User: A tryptophan sits on a loop of flavoredoxin from Bacillota, at a site that also includes strands and helices. What does a minibinder need there?

The target sequence is: MALNYTENLEKGIELLQKRGAFLTVKDEDRLNTMTIGWGSVGFQWRIPVFAVLVRKSRYTHNLIENATEFTISIPFEEELKKSLVFCGTKSGRDFDKFQECDLKTEGGKEVSTPVIANCGLIYECKIIYKQDMDPSLLDEDLDKNCYPDKDYHTMYFGKIVACYMNK

The starting binder is: GKSLAERMKELVLELPDEAFDEFFDKVEKINPGDFELNPDDDAEKPKAYAKLEAIVKALEDLLKKAEEEEKQ

The predicted pose of the binder on its target:
Amino acid sequence: MALNYTENLEKGIELLQKRGAFLTVKDEDRLNTMTIGWGSVGFQWRIPVFAVLVRKSRYTHNLIENATEFTISIPFEEELKKSLVFCGTKSGRDFDKFQECDLKTEGGKEVSTPVIANCGLIYECKIIYKQDMDPSLLDEDLDKNCYPDKDYHTMYFGKIVACYMNK
Amino acid sequence: GKSLAERMKELVLELPDEAFDEFFDKVEKINPGDFELNPDDDAEKPKAYAKLEAIVKALEDLLKKAEEEEKQ
């Protein structure tokens, strides 16, 4: 059966924009999650793709550079919206975010990287491309408004290998 | 006293549900795109504190607004 990667996408993007989502990443020894508010879902290279952005200063940037996968967990219900804020105010380097933010993980269907329990919309992704932003190619107003500190994102493109509603 | 992060957490817990979408809009404007405050090295630490201060200020303003509306 073909992957239905667009099911619930409209509501998923609305909630990503309004409240954020959990970007969960692991490497060999570490597991971390952080809050994201930007991303895109599309069709490129003849595959469904989820693109995420992580600033170079983030602890998660160090992990995702050594990762092959990531998951996106978008809370559809109200009870995790505060956890999104708490998760964004701490670094996984200094804290166990899952304990600090009262987050439960669950095993994924297709990737080894966990997803966040009770989140509604889940994407499981395999990293297929990355691109450091080149500020010389960025619109001047976007540079001023989004990068006053010159802390640019790296863009990570993930092949969507599973997309489903989780409780 | 309490750290700025502890103060922020207390205020988030007090925020009425109906004010939360407006709060998150303010947080996103303070930290466009992704949100993981990380005083990982000395150069980023003052920026992380300034962002936490802005978030706390936004929470205080929203809570004050909610209290004013409750009295009406």
């Amino acid at each position: 059966m073909a992957l239905n990667y667009t099911e619930n996408l409209e509501k998923g993007i609305e909630l990503l924009q309004k409240r954020g989502a959990f970007l969960t990443v692991k490497d060999e020894d570490r597991l971390n999650t952080m809050t994201i508010g930007w991303g895109s879902v599309g069709f490129q290279w003849r595959i469904p793709v989820f693109a995420v952005l992580v600033r170079k200063s983030r602890y998660t940037h160090n992990l995702i550079e050594n990762a092959t996968e990531f998951t996106i967990s978008i809370p559809f219900e109200e009870e995790l919206k505060k956890s999104l804020v708490f998760c964004g105010t701490k670094s996984g380097r200094d804290f166990d975010k899952f304990q600090e933010c009262d987050l439960k993980t669950e095993g994924g269907k297709e990737v080894s990287t966990p997803v966040i329990a009770n989140c509604g919309l889940i994407y499981e992704c395999k990293i297929i491309y990355k691109q450091d932003m080149d500020p010389s190619l960025l619109d001047e107003d976007l540079d001023k408004n989004c990068y006053p500190d010159k802390d640019y994102h790296t863009m990570y493109f993930g092949k969507i290998v599973a997309c489903y509603m989780n409780k | 006293g309490k750290s700025l992060a502890e103060r922020m957490k207390e205020l988030v817990l007090e925020l009425p549900d109906e004010a939360f979408d407006e709060f998150f809009d303010k947080v996103e404007k303070i930290n466009p795109g992704d949100f993981e405050l990380n005083p990982d090295d000395d150069a980023e630490k003052p920026k992380a504190y300034a962002k936490l201060e802005a978030i706390v200020k936004a929470l205080e303003d929203l809570l004050k607004k909610a209290e004013e509306e409750e009295k009406q």

Model: The binder has three helices and a long loop between the second and third, which runs past that tryptophan, the target's Trp38. Every structure and binding effect here is computed from predicted models, with nothing measured.

User: The first mutant is p.Phe24Arg + p.Asp34Gly. Binder Phe24, in helix 2, rests against target Lys18 and Arg19, while the loop's Asp34 has contacts that include salt bridges to target Arg55 and Arg58. What happens?

Model: Computed binding is about level, so the start remains the running best. The pose shifts, Arg24 hydrogen-bonds to the backbone of target Gln17, and Gly34 has no lasting partner. A new salt bridge from binder Glu36 to target Arg58 may compensate.

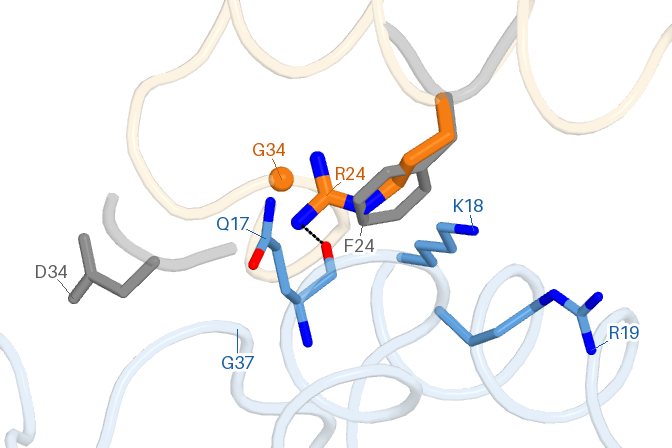
The p.Phe24Arg + p.Asp34Gly sites near target Gln17, Lys18, Arg19 and Gly37, with the old binder overlaid on the new pose, old side chains gray, new ones orange and target residues blue. In every panel, a dashed line is a polar contact in that particular model; some don't hold up in repeat predictions, and the text doesn't count them.

User: What about p.Val12Tyr + p.Phe24Glu? Binder Val12, in helix 1, lies against target Lys82 and Phe86.

Model: This mutant is predicted to bind far worse. No reliable pose emerges, so contacts cannot explain the loss, and neither substitution can be singled out.

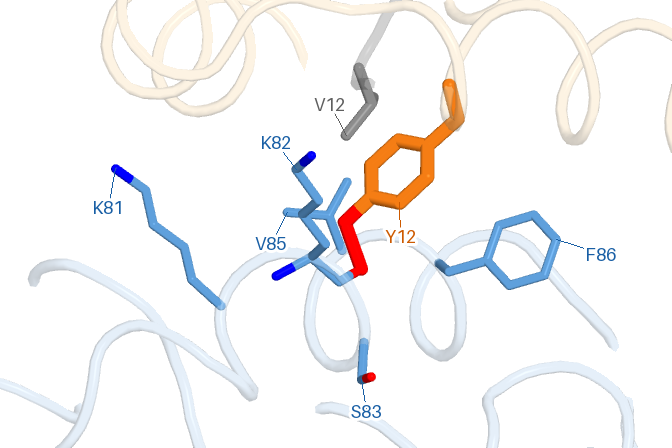
The p.Val12Tyr site with target Lys82, Val85 and Phe86.

User: And p.Phe24Lys + p.Asp34Ser, at the positions facing target Arg19 and the Arg55/Arg58 pair?

Model: It is inferior by the score. Its placement is too uncertain to show why it differs from the arginine and glycine version.

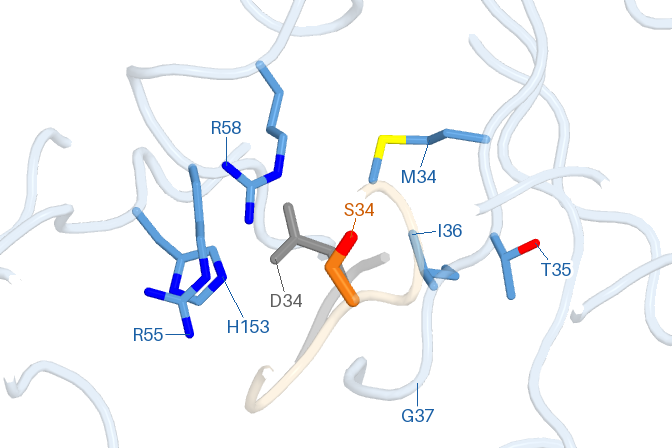
The p.Asp34Ser site with target Arg55, Arg58 and His153.

User: How does p.Pro39Phe fare? This binder loop proline makes no consistent target contact.

Model: Computed binding goes up, and this becomes the running best. Phe39 has no consistent contact either, so the interface offers no clear explanation. Replacing the rigid proline may let the loop settle differently.

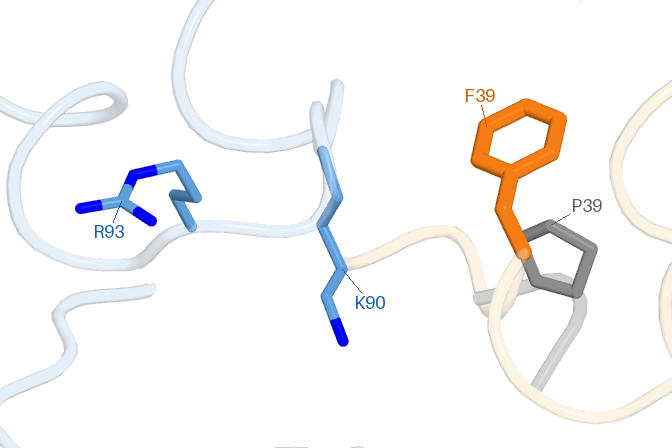
The p.Pro39Phe site with target Lys90 and Arg93.

User: Next is p.Met8Ile + p.Phe24Met. In the running best, Met8 of helix 1 touches target Val85, and Phe24 touches target Arg19, Lys81 and Val85.

Model: The mutant is far superior by the score, and both substitutions carry forward with Phe39. Ile8 meets target Thr89, while Met24 keeps Arg19 and Val85. Binder Leu52 also reaches Thr89, and binder Leu37 gains a backbone hydrogen bond to target Ser91. The reshaped nonpolar side chains may seat the helices better, though their separate contributions are unknown.

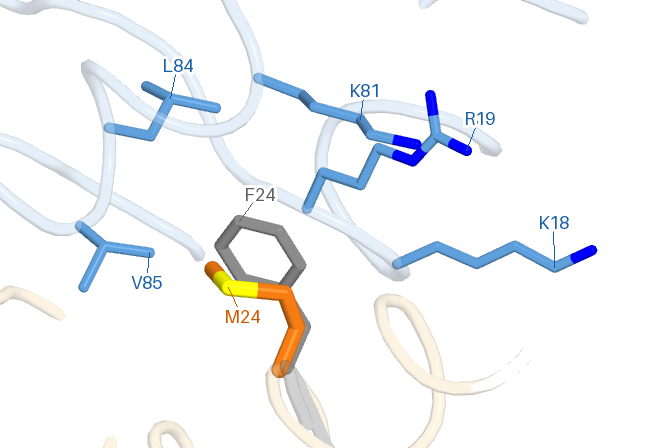
The p.Phe24Met site with target Arg19, Lys81 and Val85.

User: What does p.Val12Ile + p.Glu44Tyr do? Val12 still touches target Lys82 and Phe86. Binder Glu44, in helix 3, touches target Ser57 near the like-charged Asp151.

Model: Computed binding goes down sharply. Ile12 adds target Val85, and Tyr44 lies against Ser57 and Asp151, but Leu37 loses its Ser91 bond. The added bulk may disturb the fit enough to outweigh any relief of charge repulsion.

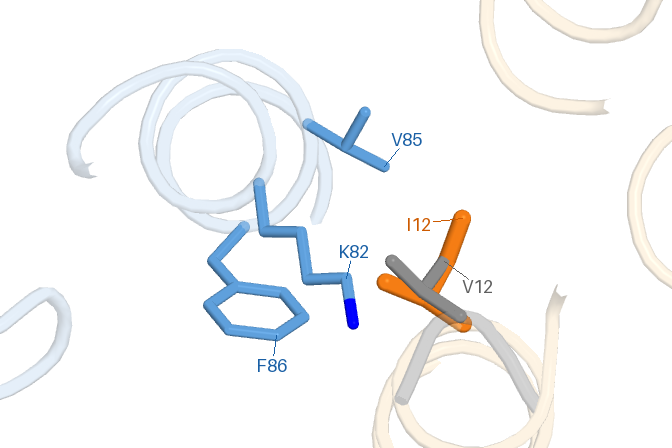
The p.Val12Ile site with target Lys82, Val85 and Phe86.

User: Consider p.Phe35Asp. This binder loop residue pairs its backbone with target Thr35 and nestles among Thr35, Val85, Gly88 and Thr89.

Model: It is predicted to bind much worse. Asp35 keeps the backbone bond but loses Val85 and Thr89. A small charged group probably suits this partly nonpolar hollow poorly, since it must shed water while filling less space.

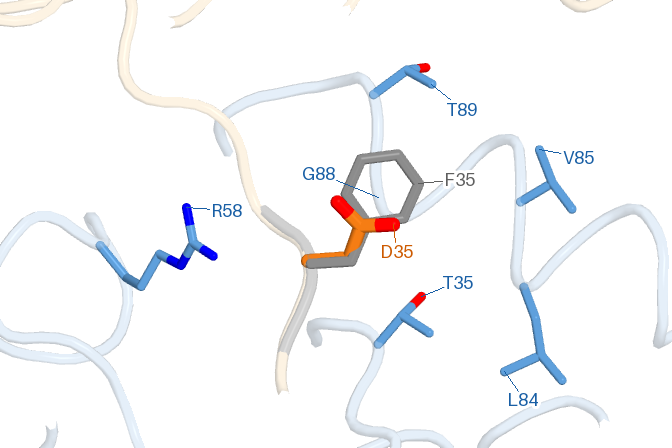
The p.Phe35Asp site with target Thr35, Val85, Gly88 and Thr89.

User: And p.Asp40Ser + p.Leu52Ile? The binder loop's Asp40 forms a salt bridge with target Arg93, and Leu52 of helix 3 leans on target Thr89.

Model: By the score, this pair is inferior. Ser40 touches Arg93 without the charge pairing, and Ile52 only grazes Thr89. Either loss could be responsible.

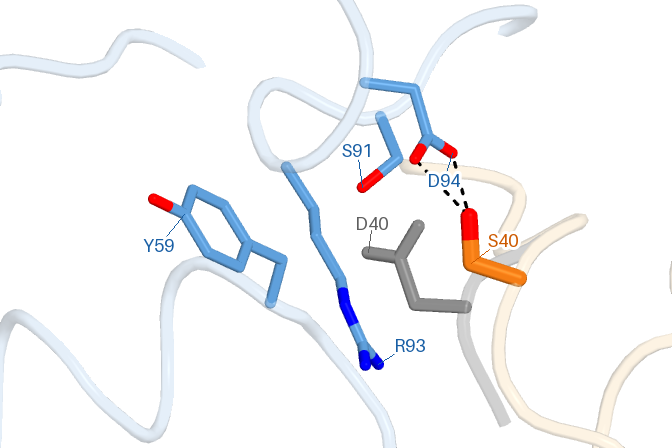
The p.Asp40Ser site with target Tyr59, Ser91 and Arg93.

User: What follows from p.Phe23Ile? Binder Phe23, in helix 2, rests on target Val85.

Model: Computed binding drops steeply. Ile23 has no stable target contact, and the binder loop loses backbone hydrogen bonds to target Arg58 and Ser91. The ring's longer reach may both cover Val85 and support the loop.

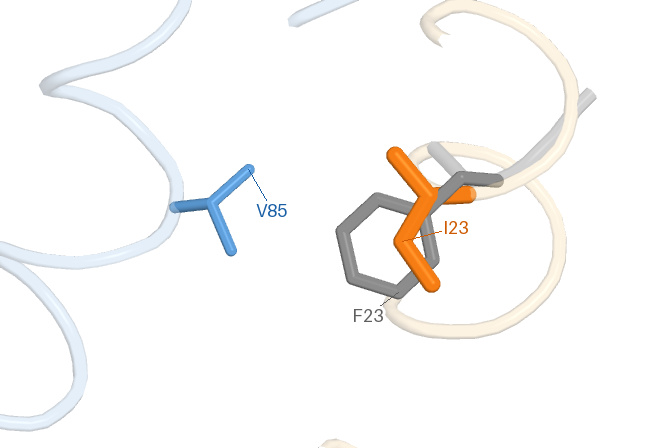
The p.Phe23Ile site with target Val85.

User: How about p.Leu37Met? In the binder loop, Leu37 bonds backbone to backbone with target Gly88 and Ser91.

Model: The mutant is predicted to bind worse. Met37 keeps the Gly88 bond and touches target Thr89, but lacks the Ser91 bond. Side-chain shape may influence how this stretch of backbone lies.

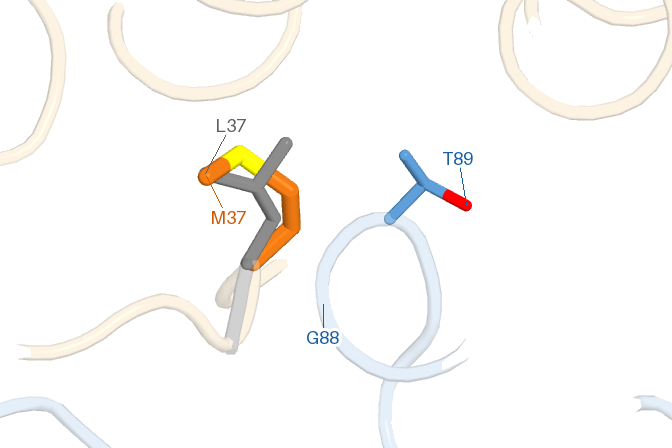
The p.Leu37Met site with target Gly88 and Thr89.

User: Then comes p.Glu36Leu. The binder loop's Glu36 hydrogen-bonds to target Asn32, Thr60 and the backbone of Tyr59 and Thr60, and forms a salt bridge with Lys97.

Model: It is far inferior by the score. Leu36 merely rests against target Gly88 and Thr89, and binder Asp34 loses some of its hydrogen bonds too. This polar pocket apparently favors a carboxylate, whose charge and hydrogen bonding leucine cannot supply.

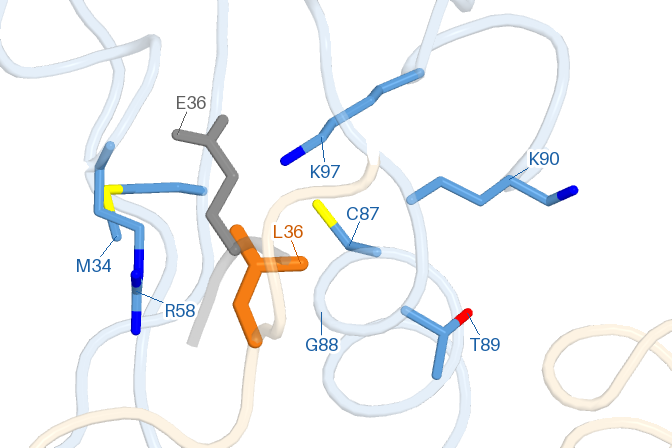
The p.Glu36Leu site with target Gly88, Thr89 and Lys97.

User: What of p.Asp17Leu + p.Phe39Gln? Binder Asp17, in helix 2, forms a salt bridge with target Lys81, and Phe39 now brushes target Thr89, Lys90 and Ser91.

Model: Computed binding goes far down. Leu17 touches target Glu78 instead, Gln39 hydrogen-bonds to target Ser57, and binder Asp34 loses hydrogen bonds to target Arg55 and Arg58. The missing salt bridge, a displaced loop or both could explain it.

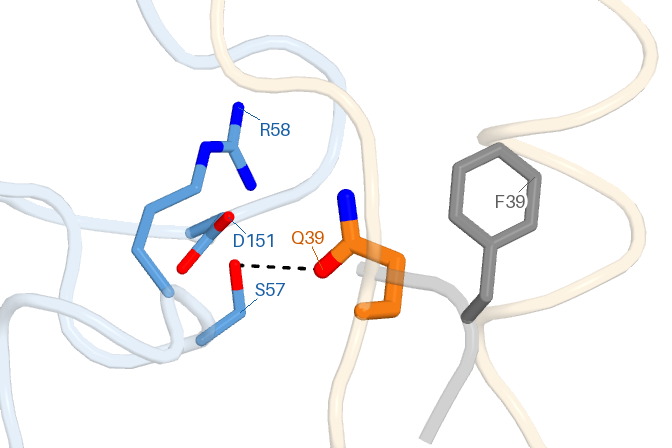
The p.Phe39Gln site with target Ser57, Arg58 and Asp151, the old binder overlaid on the new pose.

User: And p.Lys9Trp + p.Phe39Asn? Binder Lys9, in helix 1, lies along target Phe86, while Phe39 has those same light contacts.

Model: This one is predicted to bind far worse. Trp9 stays on Phe86, Asn39 skims target Thr89, and binder Asn38 and Glu44 let go of target Ser57. A polar residue at 39 may unsettle the loop, but neither glutamine nor asparagine appears alone.

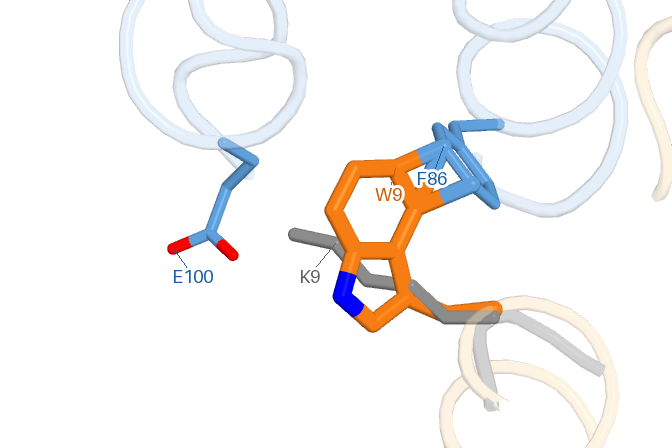
The p.Lys9Trp site with target Phe86 and Glu100.

User: What happens with p.Lys9Asn + p.Phe35Tyr, changing the residue on target Phe86 and the ring between target Thr35 and Val85?

Model: Computed binding goes down. Both new residues keep the same partners, so contacts do not explain it. Burying tyrosine's hydroxyl or shortening residue 9 might carry a cost.

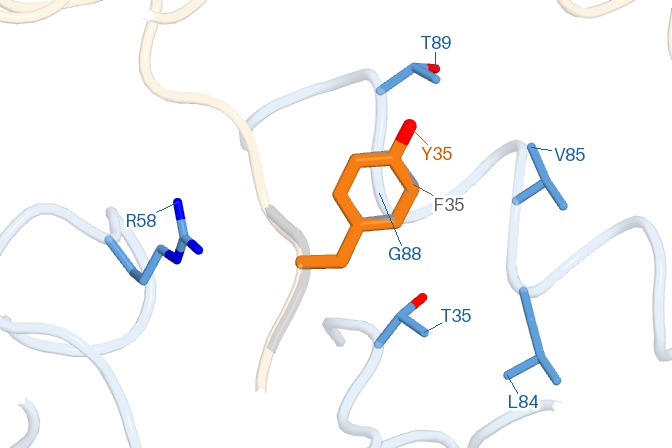
The p.Phe35Tyr site with target Thr35, Val85, Gly88 and Thr89.

User: How does p.Leu37Ile fare, at the position bonded to target Gly88 and Ser91?

Model: It is inferior by the score. Like methionine, Ile37 keeps Gly88, touches target Thr89 and loses Ser91. Branching close to the backbone may alter the loop's shape.

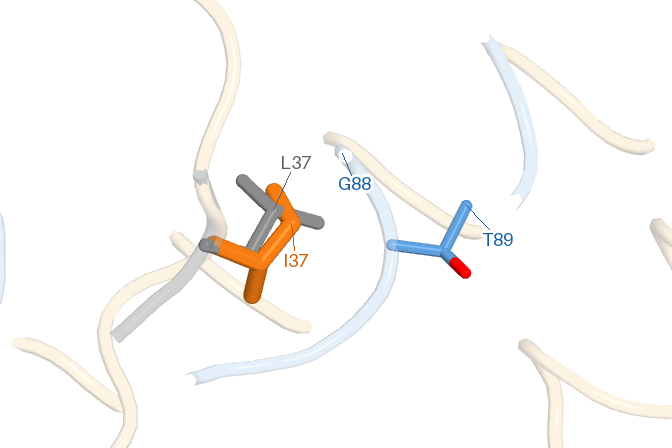
The p.Leu37Ile site with target Gly88 and Thr89.

User: Consider p.Leu13Val + p.Asn31Tyr. Binder Leu13, in helix 1, only grazes target Lys82, and the loop's Asn31 just brushes target Arg58.

Model: The pair is predicted to bind worse. Both positions stay marginal, while binder Phe35 loses target Thr89 and binder Glu36 loses its backbone bond to Arg58. That suggests an indirect effect on the loop.

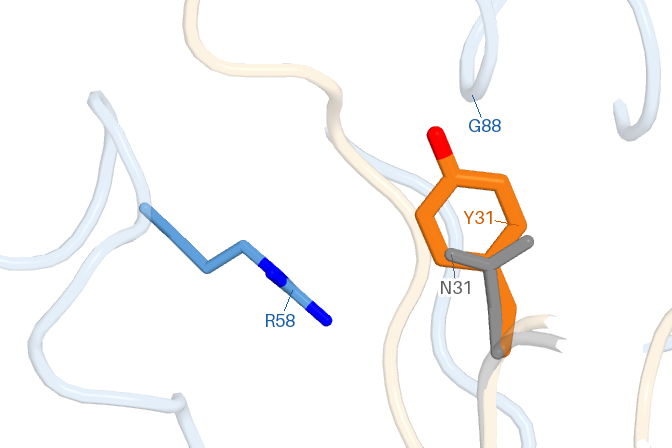
The p.Asn31Tyr site with target Arg58 and Gly88.

User: What about p.Leu37Ser + p.Phe39Leu? Leu37 bonds to target Gly88 and Ser91, and Phe39 lightly meets target Thr89, Lys90 and Ser91.

Model: Computed binding is essentially unchanged, and the running best stays. Ser37 keeps Gly88, touches Thr89 and loses Ser91, while Leu39 has no regular partner. Binder Phe35 also loses its packing against target Thr35 and Val85. Those losses can evidently be tolerated or offset, so the Ser91 bond alone probably does not explain the other results at 37.

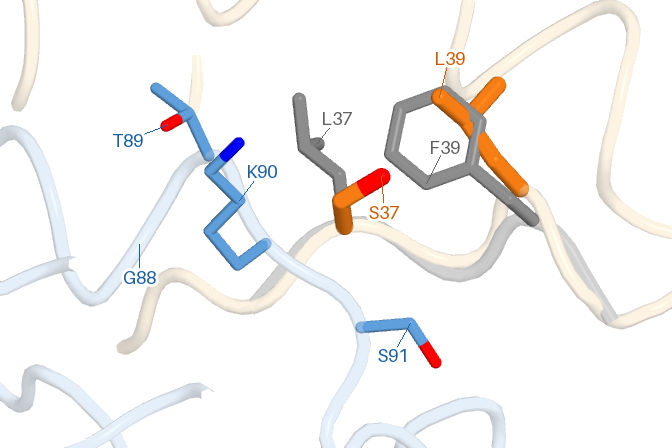
The p.Leu37Ser + p.Phe39Leu sites with target Gly88, Thr89, Lys90 and Ser91.

User: Which design is best overall?

Model: The one carrying p.Met8Ile + p.Phe24Met + p.Pro39Phe, which is predicted to bind far better than the start and has a confidently modelled interface.

Its sequence is: GKSLAERIKELVLELPDEAFDEFMDKVEKINPGDFELNFDDDAEKPKAYAKLEAIVKALEDLLKKAEEEEKQ

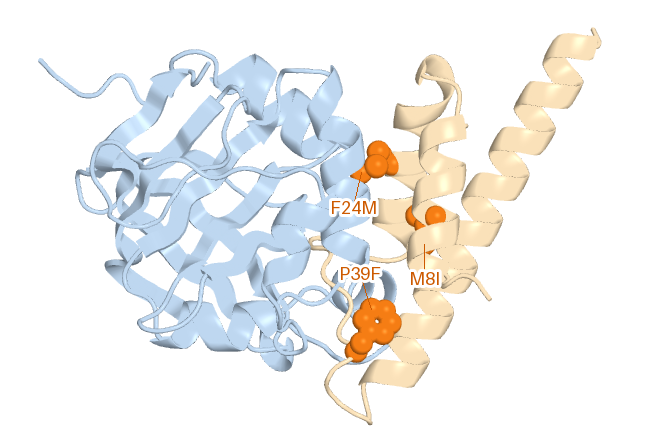
The whole final complex, with the target pale blue, the binder pale orange and side chains that differ from the start as orange spheres.

User: So what does this target want from a binder?

Model: The predictions favor a loop that pairs its backbone with target Thr35, Gly37, Trp38 and Gly88. Single substitutions point to binder Glu36, a carboxylate for the polar pocket around target Asn32, Thr60 and Lys97, and binder Phe35, a nonpolar ring beside target Val85 and Thr89. At binder position 37, leucine is preferred to methionine or isoleucine. Binder Asp34 engages target Arg55 and Arg58, yet glycine is tolerated there alongside Arg24, so a well-connected residue need not be indispensable.

On the binder's helices, the predictions favor nonpolar cover for the target stretch from Lys81 to Thr89, especially aromatic Phe23 on target Val85. Ile8 and Met24 help as a pair. The best design also keeps a compact Val12, and the acids Asp17 and Asp40 opposite target Lys81 and Arg93, though that evidence comes from paired substitutions. In the loop, phenylalanine is favored over proline at 39 despite little contact.

For predicted binding, avoid a small charged residue at binder position 35, a nonpolar one at 36 and loss of the ring at 23. More tentatively, avoid extra bulk at 12 and polar amides at 39.